User: What surface does my minibinder cover on this Bacteroidota cytidine deaminase?

Target: MTNHRFEFSYEVYADSSELPKEDADLLQEARKITANAYAPYSKFHVGAVAVLSNGEKIAGTNQENASYPVGTCAERVLLGTAATLHPDMPIKTMAISYRTKEQESDHPISPCGMCRQALLEYESRTSHPIRLILGGQKGKVFIITTVKDILPFAFTQQELK

Starting binder: GNHMKENPELYRLYRSTEYLDSYLLFLHELSDEEIERKLRTLRRIMRRLRRLIRRGNPYAREVYDYARSVYEQMKAFLDARRNQ

This is the structural model for those sequences.
Amino acid sequence: MTNHRFEFSYEVYADSSELPKEDADLLQEARKITANAYAPYSKFHVGAVAVLSNGEKIAGTNQENASYPVGTCAERVLLGTAATLHPDMPIKTMAISYRTKEQESDHPISPCGMCRQALLEYESRTSHPIRLILGGQKGKVFIITTVKDILPFAFTQQELK
Amino acid sequence: GNHMKENPELYRLYRSTEYLDSYLLFLHELSDEEIERKLRTLRRIMRRLRRLIRRGNPYAREVYDYARSVYEQMKAFLDARRNQ
């Protein structure tokens, strides 16, 4: 039996004012675009904005559906749009923000499992790391240098032993 | 299908679970009290999902299993930290 441990590092900023201007602006765009999300069922609005390697910006917002399996998360909307408009173009940086009715929009959150898998496929397909900026409407901001480093802390119990 | 249309509560419970799942990577940034508060929320979510399961909602068990997985991982982290 072999024990394995996973470790990753991420940058922590007290708020967006500590970020380089380009990163702060991208996060602010993601914060604003949350208003365009269609989330009548959950009221959990997510916005994502990415800068591609060619300098273009692409946005995505979560689009809920009355049929639960049909709904699409913000990151997947963005990835589909990017792949359609700019095939094989790497994403350099993606900012993700959210807004809820409860005042819990002040701590970064990771993409969900399905979105992490979609991001990993895009990173692999384009052979370029995707740098993530994660933040709520205010408060701390996390930067992760490659989506490949995002493993859910939801490792199997075996990996924690 | 029409099942989510019948149950906006299921959608809210699923998204709340996703929101809590999003903290799993960052649990060491949270205090024990903050984690305990999130565990209490997950127990409430699971109680409501059990009610939906009893009423025959075909998707509620899948969401319940997801919420339980998030709960168990968060609980395991807290227990491990307290045993240091």

Model: Its first helix lies across a patch made largely of loops, running from target A66 and Y68 past F44 to H107, S110 and C112. All structures and binding effects here come from computation rather than measurement. Each trial is compared with the baseline, the best design up to that point.

User: The first trial is F26N+Q73F. What happens?

Model: Binder F26 rests against target Y10, S110 and F142, while binder Q73 grazes target A154 and F155. The variant ranks lower. No reliable pose emerges, so contacts cannot explain why.

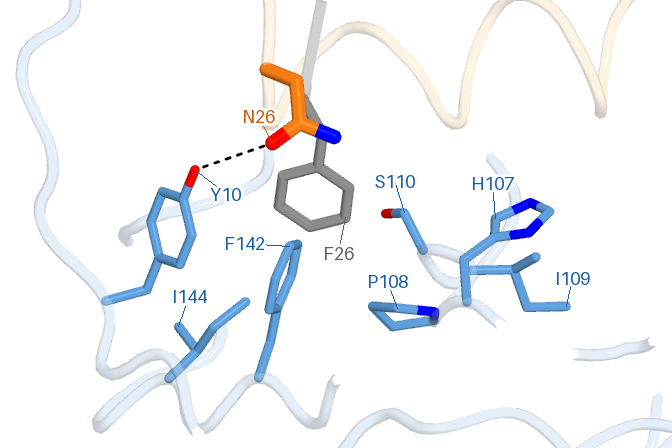
F26N near target Y10, S110 and F142, with the old side chain gray, the new one orange and target residues blue. Here and below, any dashes link polar atoms that lie close in one sampled model; a bond that most other predictions lack is treated as absent in the text.

User: What about R15Y+S22G?

Model: Binder R15 touches target S42, hydrogen-bonds to the F44 backbone and forms a salt bridge with E64. Binder S22 meets target I109 and bonds through its backbone to S110. Predicted affinity is higher, and this becomes the baseline. Y15 lies against target S42 and F44 and hydrogen-bonds to N62, while G22 only skims the target's H107 to S110 loop. The binder shifts, perhaps into a better seat, though neither replacement can take the credit alone.

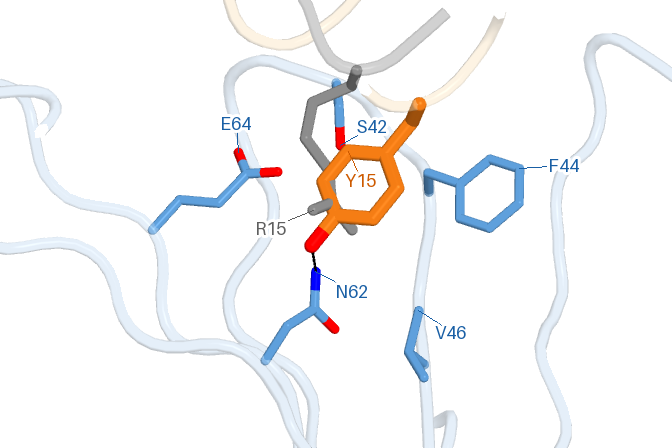
R15Y among target S42, F44, N62 and E64.

User: And Y19F+F26K?

Model: Binder Y19 now sits among target F44, Y98, Q103 and H107, hydrogen-bonding to the E104 backbone and, through its own backbone, to H107. Binder F26 touches target H107, P108 and F142. The predicted effect is strongly negative. There is no trustworthy pose, but losing the hydroxyl at 19 or the ring at 26 could be responsible.

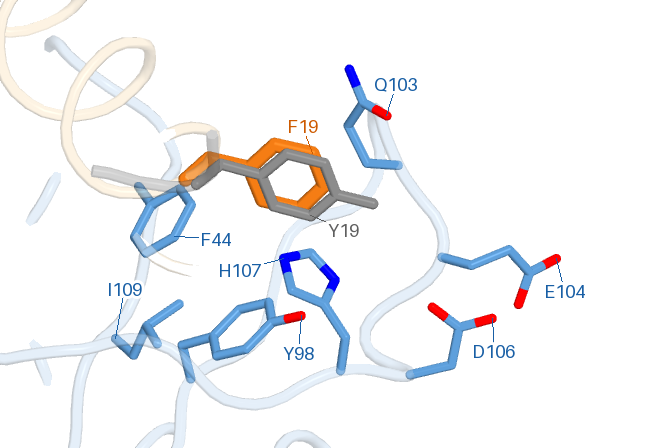
Y19F with target F44, Y98, E104 and H107.

User: How does M4E+Y19G fare?

Model: Binder M4 contacts target A66 and S67, and binder Y19 fills its site between target F44 and H107. This ranks far lower. The pose moves, E4 has no lasting contact, and G19 scarcely reaches target F44. Glycine leaves the site empty and tends to loosen helices, either of which may contribute.

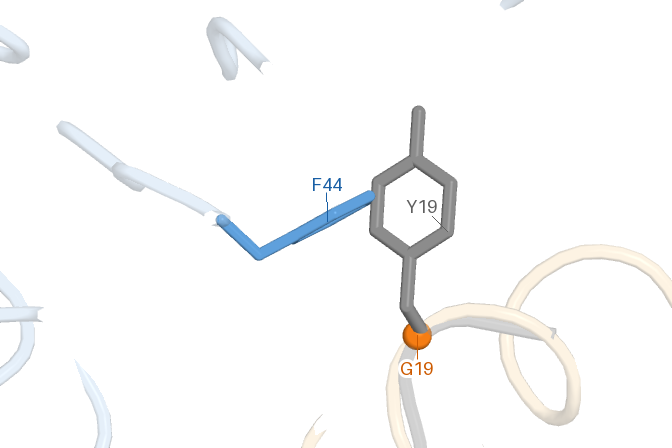
Y19G beside target F44, with the old binder laid onto the new pose.

User: What does Y19Q+L24H do?

Model: It replaces the same tyrosine along with binder L24, which brushes target F153. Predicted affinity is much lower. H24 leans on target F153, but Q19 retains only target F44, and in the shifted pose binder Y15 loses its bond to target N62. Glutamine probably cannot stand in for a broad ring.

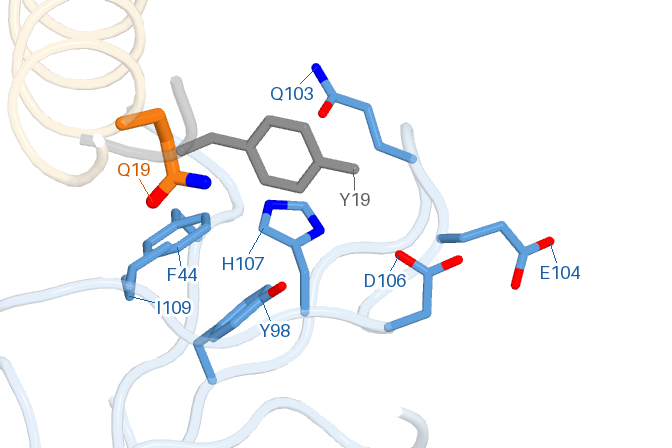
Y19Q with target F44, Y98, Q103 and H107.

User: What about N7A alone?

Model: Binder N7 hydrogen-bonds to the backbone of target A66 and touches Y68. The predicted effect is positive, so N7A joins the baseline. A7 simply nestles against target A66. A compact fit, or alanine's preference for helices, may outweigh the lost hydrogen bond.

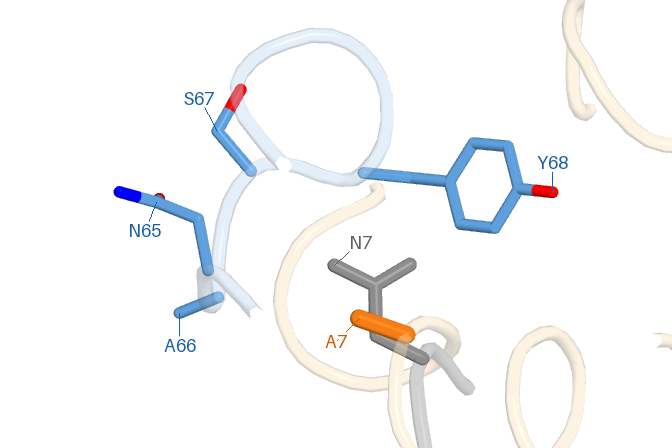
N7A beside target A66 and Y68.

User: And G22V+Y59E?

Model: Binder G22 skims target H107 through S110, and binder Y59, on the third helix, lies against target Y68 and P69. The pair ranks lower. E59 keeps those partners and V22 presses on target P108 and I109, but target H107 loses its hydrogen bond to binder Y19 and its contact with binder F26. Valine may crowd the loop, although the new charge at 59 could also matter.

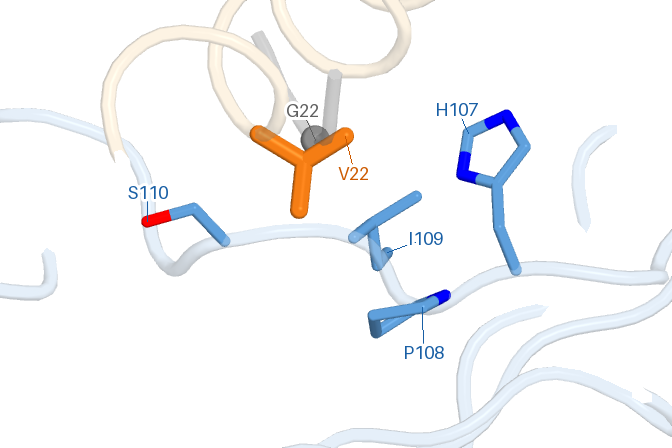
G22V alongside target H107, P108, I109 and S110.

User: How about A7L+E62Y?

Model: Binder A7 touches target A66, and binder E62 touches target M114. Predicted affinity is lower. Y62 stays on target M114 and L7 spreads across target Y41, A66 and Y68, while binder Y11 loses its bond to the target Y68 backbone. The larger leucine may disturb its neighbour, but this trial does not isolate it.

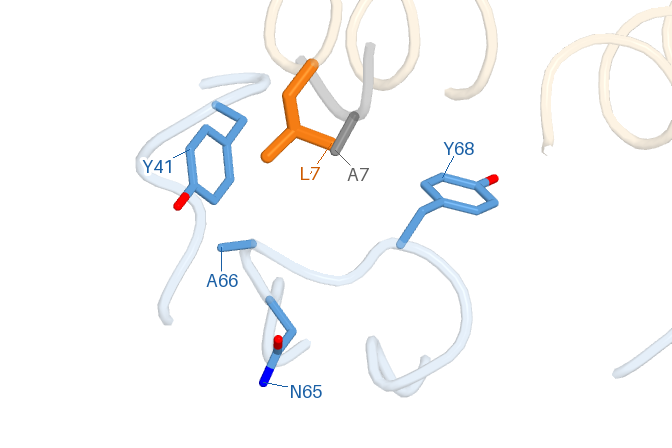
A7L among target Y41, A66 and Y68.

User: What comes of Y23A+Y59I?

Model: Binder Y23 rests on target H107 and hydrogen-bonds to it, while binder Y59 covers target Y68 and P69. Here the predicted effect is large and negative. A23 hardly reaches the histidine, whereas I59 keeps both partners. Binder Y19 loses its bond to target H107, and binder F26 leaves target P108. Removing both rings may loosen separate parts of the interface at once.

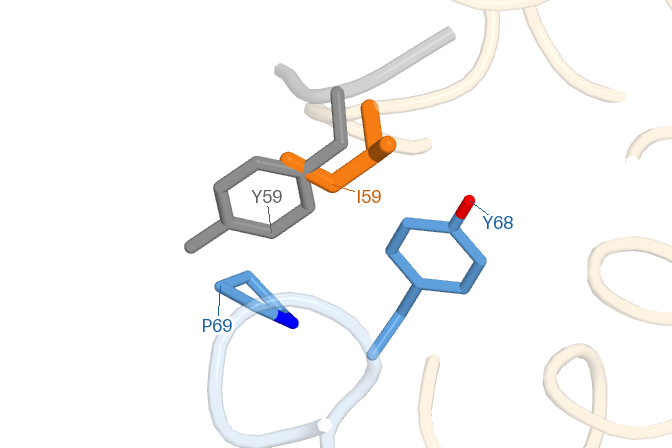
Y59I next to target Y68 and P69.

User: And Y11H+Y19G?

Model: Binder Y11 contacts target Y41, S42, E64 and Y68 and bonds to the N65 and Y68 backbones. Binder Y19 occupies its site by target F44. The design ranks far lower. H11 bonds to the target A66 and Y68 backbones, G19 is nearly out of contact, and the pose shifts, costing binder M4, A7 and P8 contacts. Both tyrosines plausibly anchor the helix.

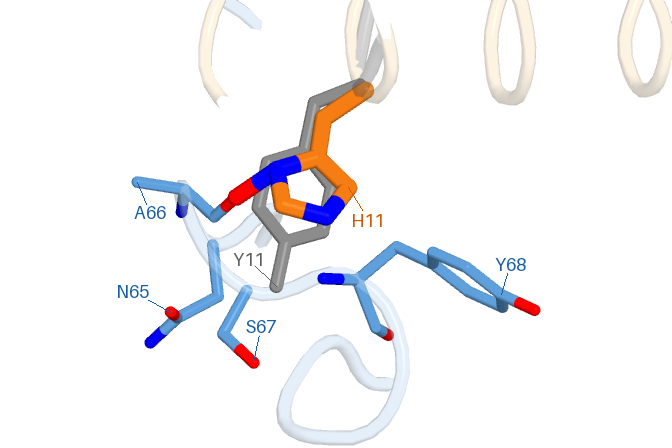
Y11H near target N65, A66, S67 and Y68, with the old binder laid onto the new pose.

User: What does E29K do on its own?

Model: Binder E29 forms a salt bridge with target K140. Reversing the charge lowers predicted affinity. K29 finds no stable partner, and binder Y23 loses its hydrogen bond to target H107. The likely cause is an attraction exchanged for like charges.

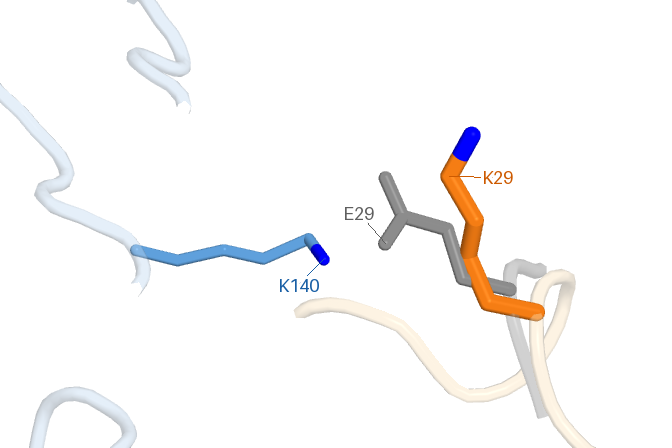
E29K near target K140.

User: How does E18R+Y66E compare?

Model: Binder E18 touches target I109 and sits close to the similarly charged E75. Binder Y66 rests on target C112. This variant ranks higher and becomes the baseline. R18 forms a salt bridge with target E75, bonds to the S110 backbone and contacts C112, while binder E66 bonds to the target G113 backbone. Turning repulsion into attraction is a likely explanation, though the replacements' shares are unknown.

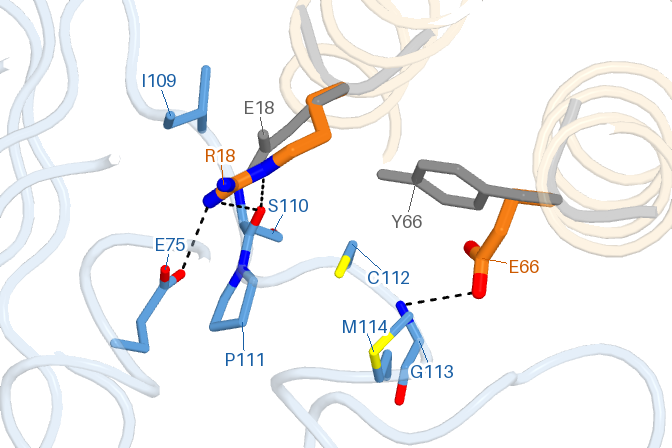
E18R+Y66E with target E75, S110, C112 and G113.

User: What about R18A+E29Y?

Model: Binder R18 and E29 pair with target E75 and K140, respectively. Predicted affinity is far lower. A18 just grazes target I109 and S110, and Y29 holds nothing steadily. Losing both salt bridges probably costs more than a new one, between binder E66 and target R116, returns.

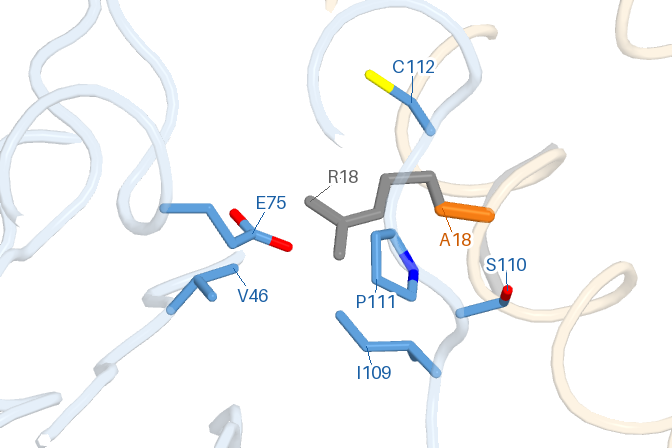
R18A near target E75, I109, S110 and C112.

User: And Y19Q+E62L?

Model: Binder Y19 still lies among target F44, Y98, Q103 and H107, while binder E62 now only brushes target M114. The predicted effect is negative. Q19 touches target F44 and I109 and hydrogen-bonds to Q103. L62 has no settled partner, and binder E29 loses its salt bridge. Again, glutamine seems an incomplete substitute for the ring.

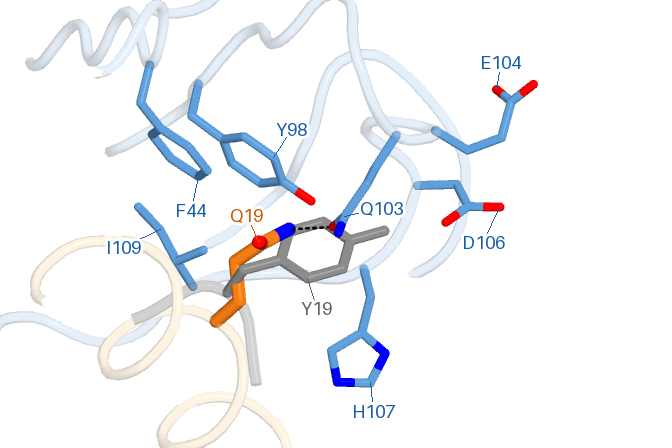
Y19Q with target F44, Q103, H107 and I109.

User: What happens with Y23N?

Model: Binder Y23 leans on target H107, no longer hydrogen-bonding to it. The ranking is essentially unchanged, so the baseline stays. N23 makes no persistent contact, and binder Y19 loses its backbone bond to target H107, suggesting that both interactions are dispensable in this design.

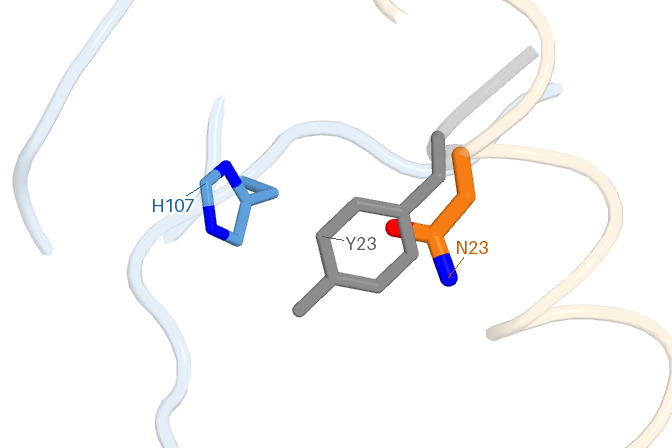
Y23N beside target H107.

User: Which design is best overall?

Model: The one carrying N7A+R15Y+E18R+S22G+Y66E. It ranks far higher than the start, and its interface is modelled with confidence.

Final binder: GNHMKEAPELYRLYYSTRYLDGYLLFLHELSDEEIERKLRTLRRIMRRLRRLIRRGNPYAREVYDEARSVYEQMKAFLDARRNQ

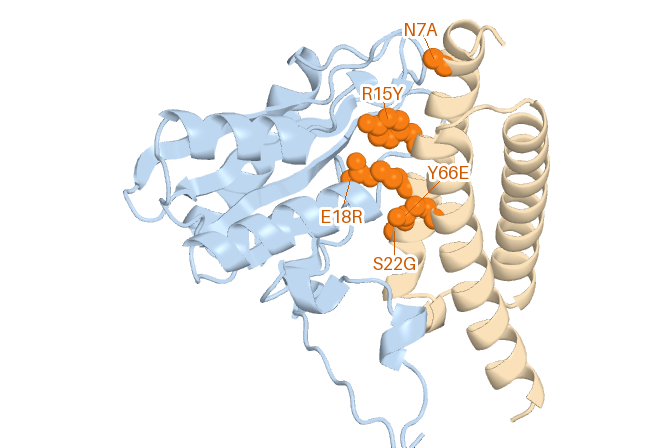
The whole final complex, with the target pale blue, the binder pale orange and side chains that differ from the start as orange spheres.

User: So what does this target want from a binder?

Model: The predictions favor a helix presenting tyrosines that both pack and hydrogen-bond: binder Y11 by target Y41 and Y68, binder Y15 by target F44 and N62, and binder Y19 between target F44 and H107. Every variant lacking Y19 ranks lower, though each carries another replacement too.

They also favor matched charges, with arginine at binder 18 facing target E75 and glutamate at binder 29 facing target K140. Small residues appear to suit binder 7 and 22, where the helix passes close to target loops. Binder F26, Y59 and E66 seem worth keeping, while position 23 tolerates asparagine. Only the preferences for A7 over asparagine and E29 over lysine, and that tolerance, rest on single replacements.

The predictions argue against stripping the anchoring rings, adding bulk at 7 or 22, and placing like charges opposite target E75 or K140.